A binder for this site on the probable archaeal transcription termination protein NusA faces a mixed surface. A short helix and the loops beside it expose greasy methionines and phenylalanines among charged side chains, so the task is to bury the former without stranding the latter.

The target sequence is: MAKIKFDFDHMKFMALFEKITRTSVKDCIIDENQITFIIKWDNIGKAVGKNGSNVKLLERKLGKKIRIIKFDDDCAQFTQNLIYPLRNVMVEKEDNDIIITGPDTKTKALLIGRNSQNLRKLESILKRYFEIGDVKVQ

The starting nanobody sequence is: QVQLVESGGGLVQAGGSLRLSCAASGSVFSIGAMGWYRQAPGKERELVAAILIASGTTYYADSVKGRFTISRDNAKNTVYLQMNSLKPEDTAVYYCAALLLRPLKRYWGQGTQVTVSS

Modelled complex:
Amino acid sequence: MAKIKFDFDHMKFMALFEKITRTSVKDCIIDENQITFIIKWDNIGKAVGKNGSNVKLLERKLGKKIRIIKFDDDCAQFTQNLIYPLRNVMVEKEDNDIIITGPDTKTKALLIGRNSQNLRKLESILKRYFEIGDVKVQ
Amino acid sequence: QVQLVESGGGLVQAGGSLRLSCAASGSVFSIGAMGWYRQAPGKERELVAAILIASGTTYYADSVKGRFTISRDNAKNTVYLQMNSLKPEDTAVYYCAALLLRPLKRYWGQGTQVTVSS
Repeated sequence: MAKIKFDFDHMKFMALFEKITRTSVKDCIIDENQITFIIKWDNIGKAVGKNGSNVKLLERKLGKKIRIIKFDDDCAQFTQNLIYPLRNVMVEKEDNDIIITGPDTKTKALLIGRNSQNLRKLESILKRYFEIGDVKVQ
Repeated sequence: QVQLVESGGGLVQAGGSLRLSCAASGSVFSIGAMGWYRQAPGKERELVAAILIASGTTYYADSVKGRFTISRDNAKNTVYLQMNSLKPEDTAVYYCAALLLRPLKRYWGQGTQVTVSS
């Protein structure tokens, strides 16, 4: 996914999300099998609902897996939130670049993805909110 | 069922301003979002600006960011599009749209012509 486009599907998903969860959504990212909602960090439990009830309802109504990610004003922390649940990964901002380190070749391959697809997507999401250069995996 | 009535279009010189209004009536309780689309001759209708009713979160197409502002009067079920620094490329029929959540359906106004001359 090279580009995130705001259109009718984004309006639909975001409006439904807010109606069901009674929270404010910041953004959503639509993939083939998954929708990721980005929310403000102080309401994540309300958005998920008791025993995940809101997520289950959203999945049924939208026909896609639902992921809820907490926005953070700290770019490195937001990067960490976006790559969850990958473990033992260090994220640092060096000058204008985001440096993701470790821990092994398998995890780095997952971060980069086929033809750097995952890395480019991560970079595009971050550039929506932050002034950054490259995202590098090492 | 929702009815949308646009107003405020017209002819304006480049660099000028217009303010579009869209009043919604009917089953307005179900409206989850409202917005403005535009369609220039020979082009597809494109989303220009939108506002989510519950949160007030706004969206703008890149081509209009910094020049256009969508706003809303909750008491009147009316949205506005303030268009500043208009360019000939903004010439189009502008359509108000409302997204109802029950049923999940988008409704359109009849459109209003905006013409920006150089």

Every structure and binding outcome here comes from computation, not measurement. Numbering runs sequentially along each chain, with no antibody scheme, and each design is compared with the parent sequence, the best one so far.

The binder's Leu99, in CDR3, rests against the target's Phe8, Met11 and Lys12. Is glutamine in place of Leu99 a predicted upgrade for binding? Yes, and it joins the parent sequence. Glutamine lets go of Met11 but keeps the other two, and its polar amide may make a better neighbor for the charged lysine.

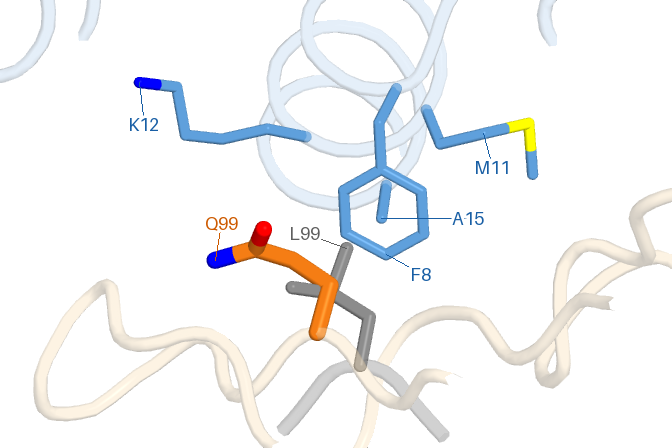
Glutamine in place of Leu99 near Phe8, Met11 and Lys12, with the old side chain gray, the new one orange and target residues blue. Only one of the repeated predictions is pictured each time, with dashes for its possible hydrogen bonds; a bond that most other predictions lack is treated as absent in the text.

Thr57, in CDR2, only grazes the target's Glu18 and Val25. Does phenylalanine in place of Thr57 leave predicted affinity unchanged? No, it increases, and the substitution is kept. The ring reaches the target's Phe6, Met11 and Met14, probably burying greasy surface that threonine leaves open. The binder's Arg106 also gains a hydrogen bond to the target's Phe8 backbone.

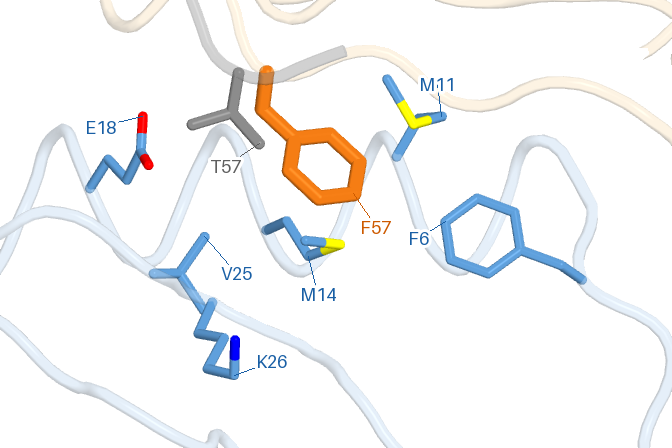
Phenylalanine in place of Thr57, with the target's Phe6, Met11 and Met14.

Tyr59, also in CDR2, lies against the target's Phe6. Is binding predicted to be better or worse with phenylalanine in place of Tyr59? Far worse. The ring touches Phe6 and now Met14, but the binder's Phe57 loses Phe6. The missing hydroxyl may help position this aromatic cluster.

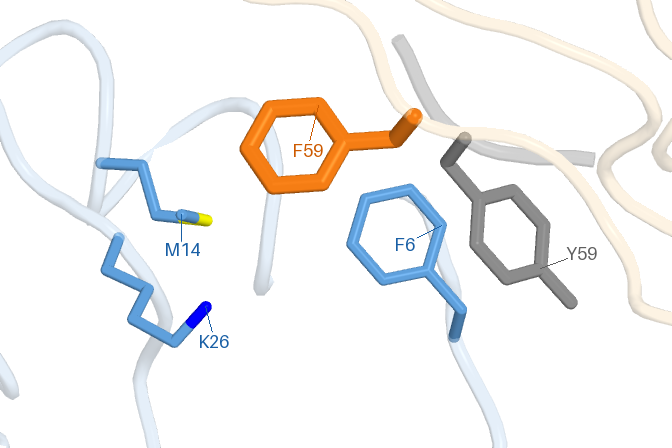
Phenylalanine in place of Tyr59, beside the target's Phe6 and Met14.

In CDR2, Ala54 has no steady partner, Phe57 covers the target's Phe6, Met11 and Met14, and Tyr59 meets Phe6. With phenylalanine in place of Ala54, asparagine in place of Phe57 and phenylalanine in place of Tyr59, which way would predicted binding move? Probably nowhere, so the parent sequence stays. Phe54 reaches the target's Glu18, Arg22 and Thr23, Asn57 hydrogen-bonds to its Val25 backbone, and Phe59 adds Met14 and Lys26. Together these may offset the lost hydroxyl.

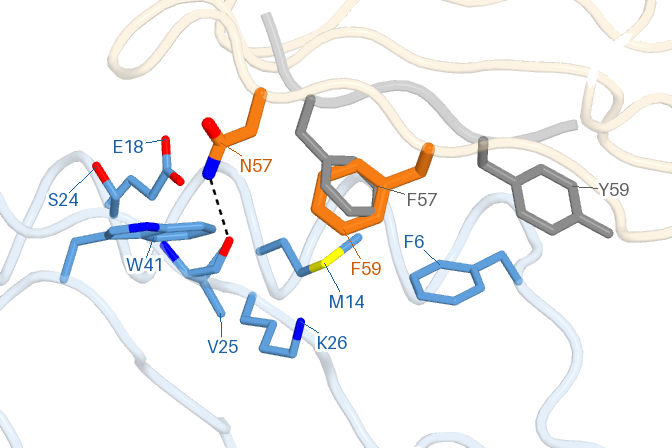
Asparagine in place of Phe57 and phenylalanine in place of Tyr59, near the target's Phe6, Met14, Val25 and Lys26.

Gly32 in CDR1 brushes the target's Ala15, while Met34 in CDR1 and Ala98 in CDR3 brush its Phe8. With isoleucine in place of Gly32, tyrosine in place of Met34 and asparagine in place of Ala98, does the modelled hold change? Yes, it weakens greatly. Ile32 settles against Ala15, but the binder's Tyr37, Leu47 and Ala50 lose contacts with Phe8. The added bulk may disturb the binding face, though no single substitution can be blamed.

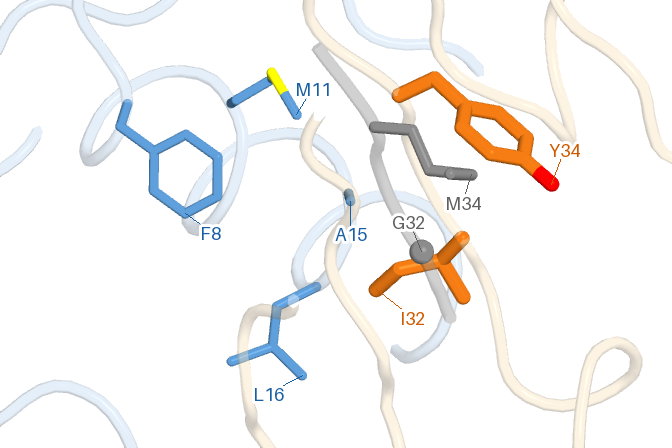
Isoleucine in place of Gly32 and tyrosine in place of Met34, near the target's Phe8, Met11 and Ala15.

The binder's Ala54 still lacks a steady contact. With only phenylalanine in place of Ala54, does the design retain less predicted affinity? No, about the same, and it is not kept. Here the ring merely skims the target's Ala15, Glu18 and Lys19, probably burying little.

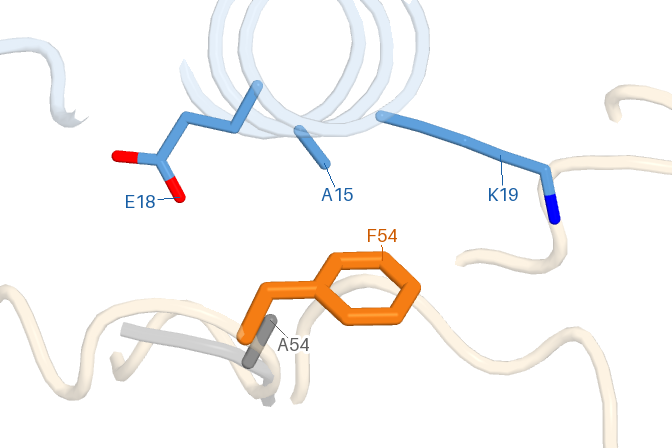
Phenylalanine in place of Ala54, near the target's Ala15, Glu18 and Lys19.

Arg106, in CDR3, leans on the target's Phe8, hydrogen-bonds to that backbone and forms a salt bridge with Asp9, despite the like charge of nearby Lys12. Is phenylalanine in place of Arg106 a predicted upgrade? No, it is a large downgrade. The binder adopts a different pose, with the ring against the target's Phe6. Arginine's polar bonds probably help fix the orientation.

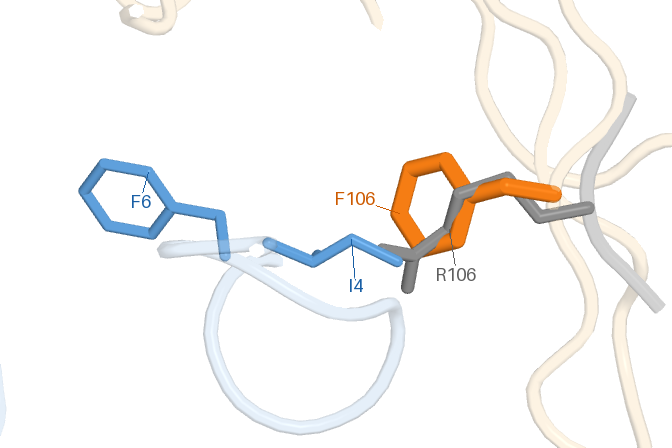
Phenylalanine in place of Arg106, with the old binder laid onto the new pose beside the target's Ile4 and Phe6.

The parent sequence still has Arg106 bonded to the target's Phe8 and Asp9. Does glutamate in place of Arg106 leave predicted affinity intact? No, it drops. Glutamate still touches Phe8, but both polar bonds go and its negative charge faces Asp9. Pairing with that aspartate seems to matter more than avoiding Lys12.

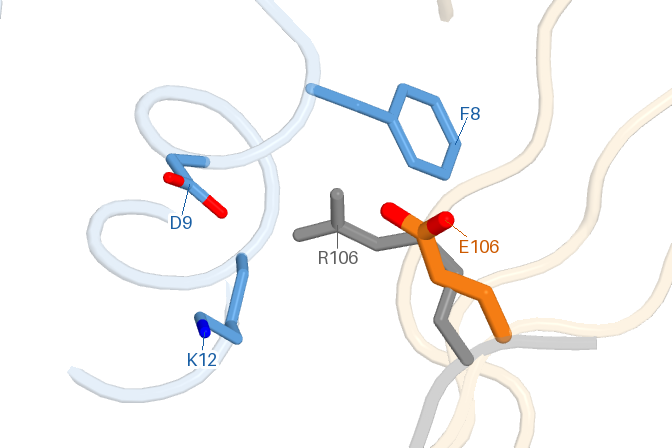
Glutamate in place of Arg106, with the target's Phe8, Asp9 and Lys12.

Val28, in CDR1, makes no steady target contact. Is the binder expected to bind better or worse with threonine in place of Val28? Neither, and the parent sequence stands. Threonine is similar in shape and also finds no partner, which likely explains the indifference.

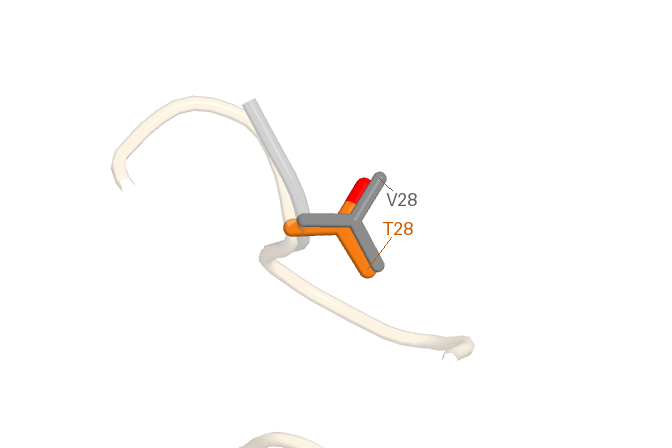
Threonine in place of Val28, with no target residue close enough to draw.

The binder's Ala33, in CDR1, sits against the target's Met11, Met34 brushes Phe8, and Phe57 covers Phe6, Met11 and Met14. With leucine in place of Ala33, histidine in place of Met34 and tryptophan in place of Phe57, where would predicted binding go? Sharply downward. No reliable pose emerges, so contacts cannot explain it, though crowding around Met11 is plausible.

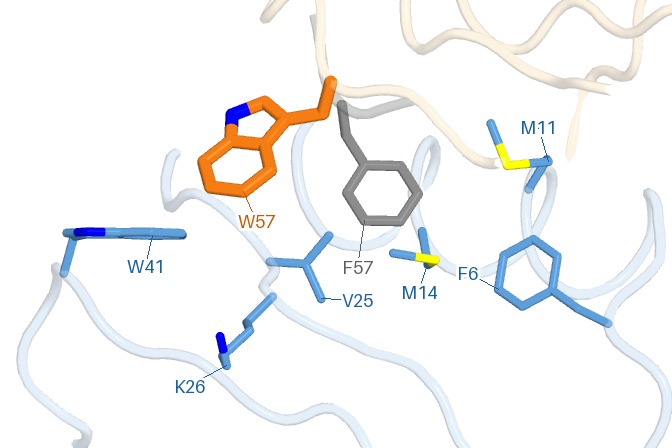
Tryptophan in place of Phe57, laid onto the earlier design's pose near the target's Phe6, Met11 and Met14.

The binder's Tyr59 remains against the target's Phe6. If we put leucine in place of Tyr59, does the modelled grip differ? Yes, it is much weaker. Leucine touches Phe6 and Met11, but the binder's Phe57 again loses Phe6, suggesting that greasiness alone cannot replace tyrosine.

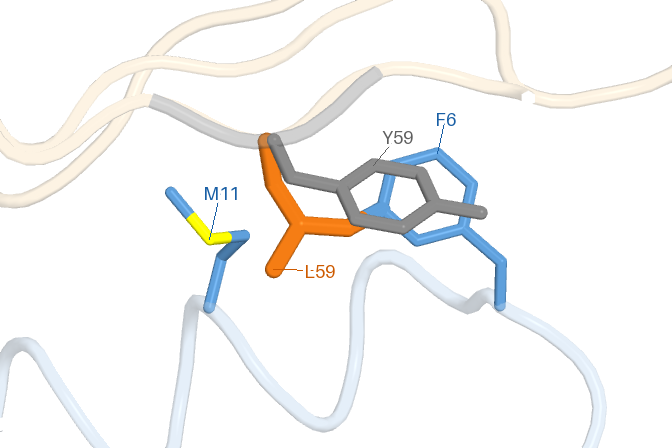
Leucine in place of Tyr59, with the target's Phe6 and Met11.

Ser55, in CDR2, hydrogen-bonds to the target's Glu18. Does the design with valine in place of Ser55 retain less predicted affinity? Yes, far less, and its placement becomes uncertain. Valine has no hydroxyl to offer the carboxylate, and its branched side chain may also crowd the loop.

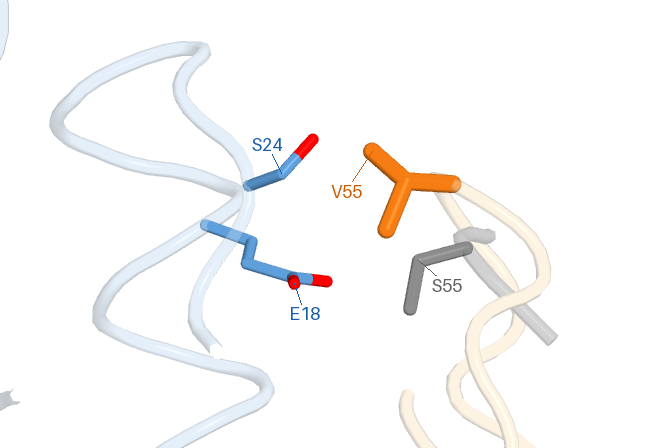
Valine in place of Ser55, near the target's Glu18 and Ser24.

Is isoleucine in place of Tyr59, the binder's contact with the target's Phe6, a predicted upgrade? No, it is a downgrade. Isoleucine meets Phe6 and Met11, but the binder's Ala33 loses Met11 and its Leu47 loses Phe6 and Phe8. The branched shape perhaps unsettles the surrounding fit.

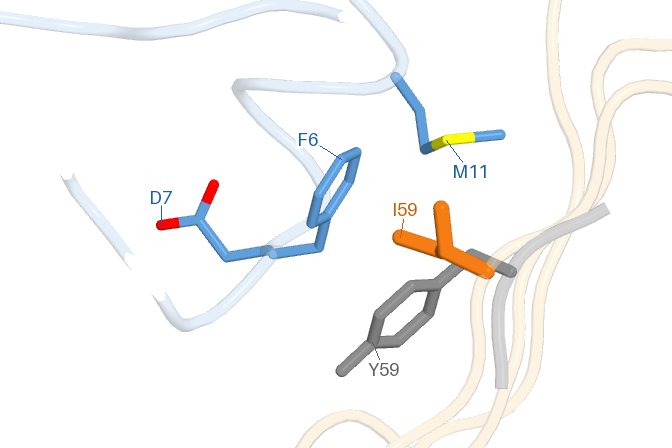
Isoleucine in place of Tyr59, with the target's Phe6, Asp7 and Met11.

Does methionine in place of Tyr59, at that same contact with the target's Phe6, leave predicted affinity intact? No, it falls. Methionine reaches Phe6 and Met11, so the contacts alone do not explain the loss. Like the other replacements here, it lacks tyrosine's hydroxyl.

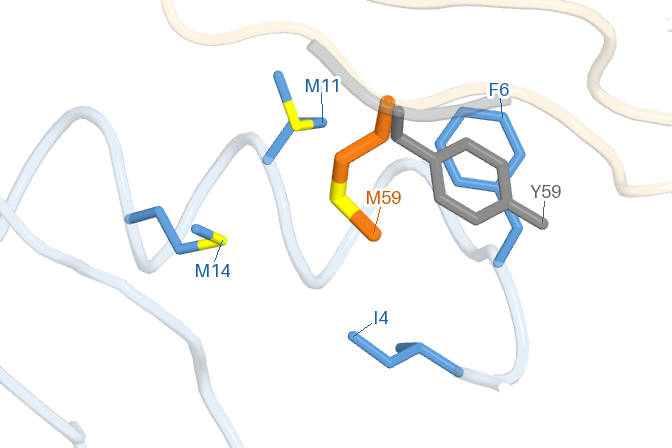
Methionine in place of Tyr59, near the target's Phe6, Met11 and Met14.

Ile51, in CDR2, only just reaches the target's Met11. Would predicted binding be better or worse with leucine in place of Ile51? It should be similar, so isoleucine stays. Leucine is equally marginal, and the contacts shed by the binder's Ala50 and Phe57 apparently cost little.

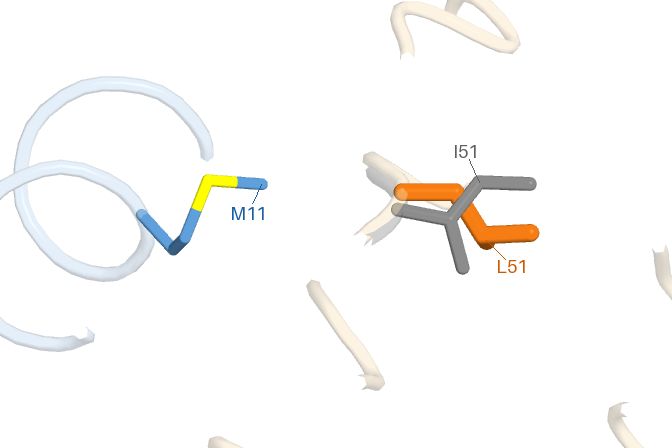
Leucine in place of Ile51, near the target's Met11.

The binder's Ala33 touches the target's Met11, Ala50 in CDR2 touches Phe8 and Met11, and Ala54 is free. With serine in place of Ala33, phenylalanine in place of Ala50 and phenylalanine in place of Ala54, which way would predicted binding move? Upward, and all three are kept. Ser33 hydrogen-bonds to the target's Met11 backbone, Phe50 lies against Phe6, His10 and Met11, and Phe54 meets Glu18, Arg22 and Thr23. Phe54 alone makes no clear difference, so the gain probably needs one or both of the others.

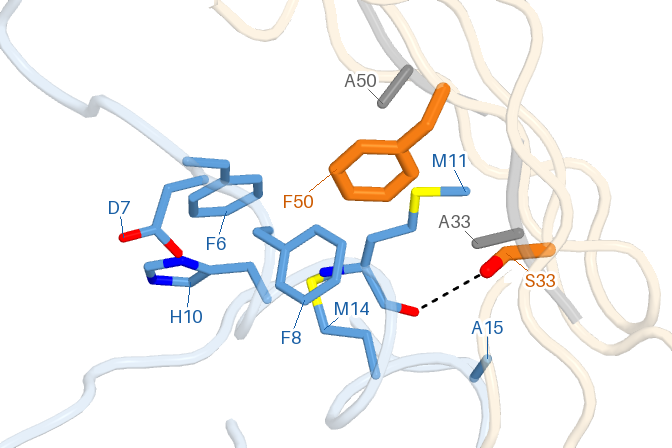
Phenylalanine in place of Ala50 and serine in place of Ala33, with the target's Phe6, His10 and Met11.

This design is the best overall, predicted to bind far better than the start, with a confidently modelled interface. It carries Ser33, Phe50, Phe54, Phe57 and Gln99.

Its sequence is: QVQLVESGGGLVQAGGSLRLSCAASGSVFSIGSMGWYRQAPGKERELVAFILIFSGFTYYADSVKGRFTISRDNAKNTVYLQMNSLKPEDTAVYYCAAQLLRPLKRYWGQGTQVTVSS

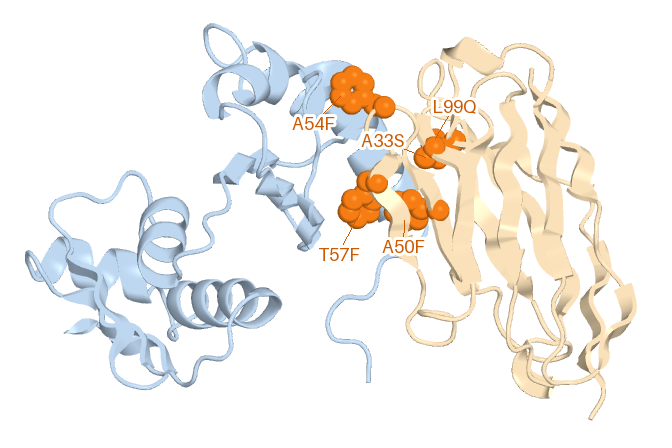
The final complex, with the target pale blue, the binder pale orange and side chains that differ from the start as orange spheres.

The predictions favor aromatic cover for the target's Phe6, Met11 and Met14, supplied by the binder's Phe57 and Tyr59, with Phe50 arriving in a favorable combination. Position 59 prefers tyrosine, which in the final model hydrogen-bonds to the target's Phe6 backbone. Around that patch, the predictions favor polar partners on the binder: Ser55 for the target's Glu18, Gln99 beside Lys12, and Arg106 at Phe8 and Asp9. Binder positions 28 and 51 tolerate conservative substitutions without gain. The computed results argue against replacing Tyr59 alone, a greasy side chain at 55, an aromatic or acidic one at 106, and, less certainly, added bulk at 32 to 34.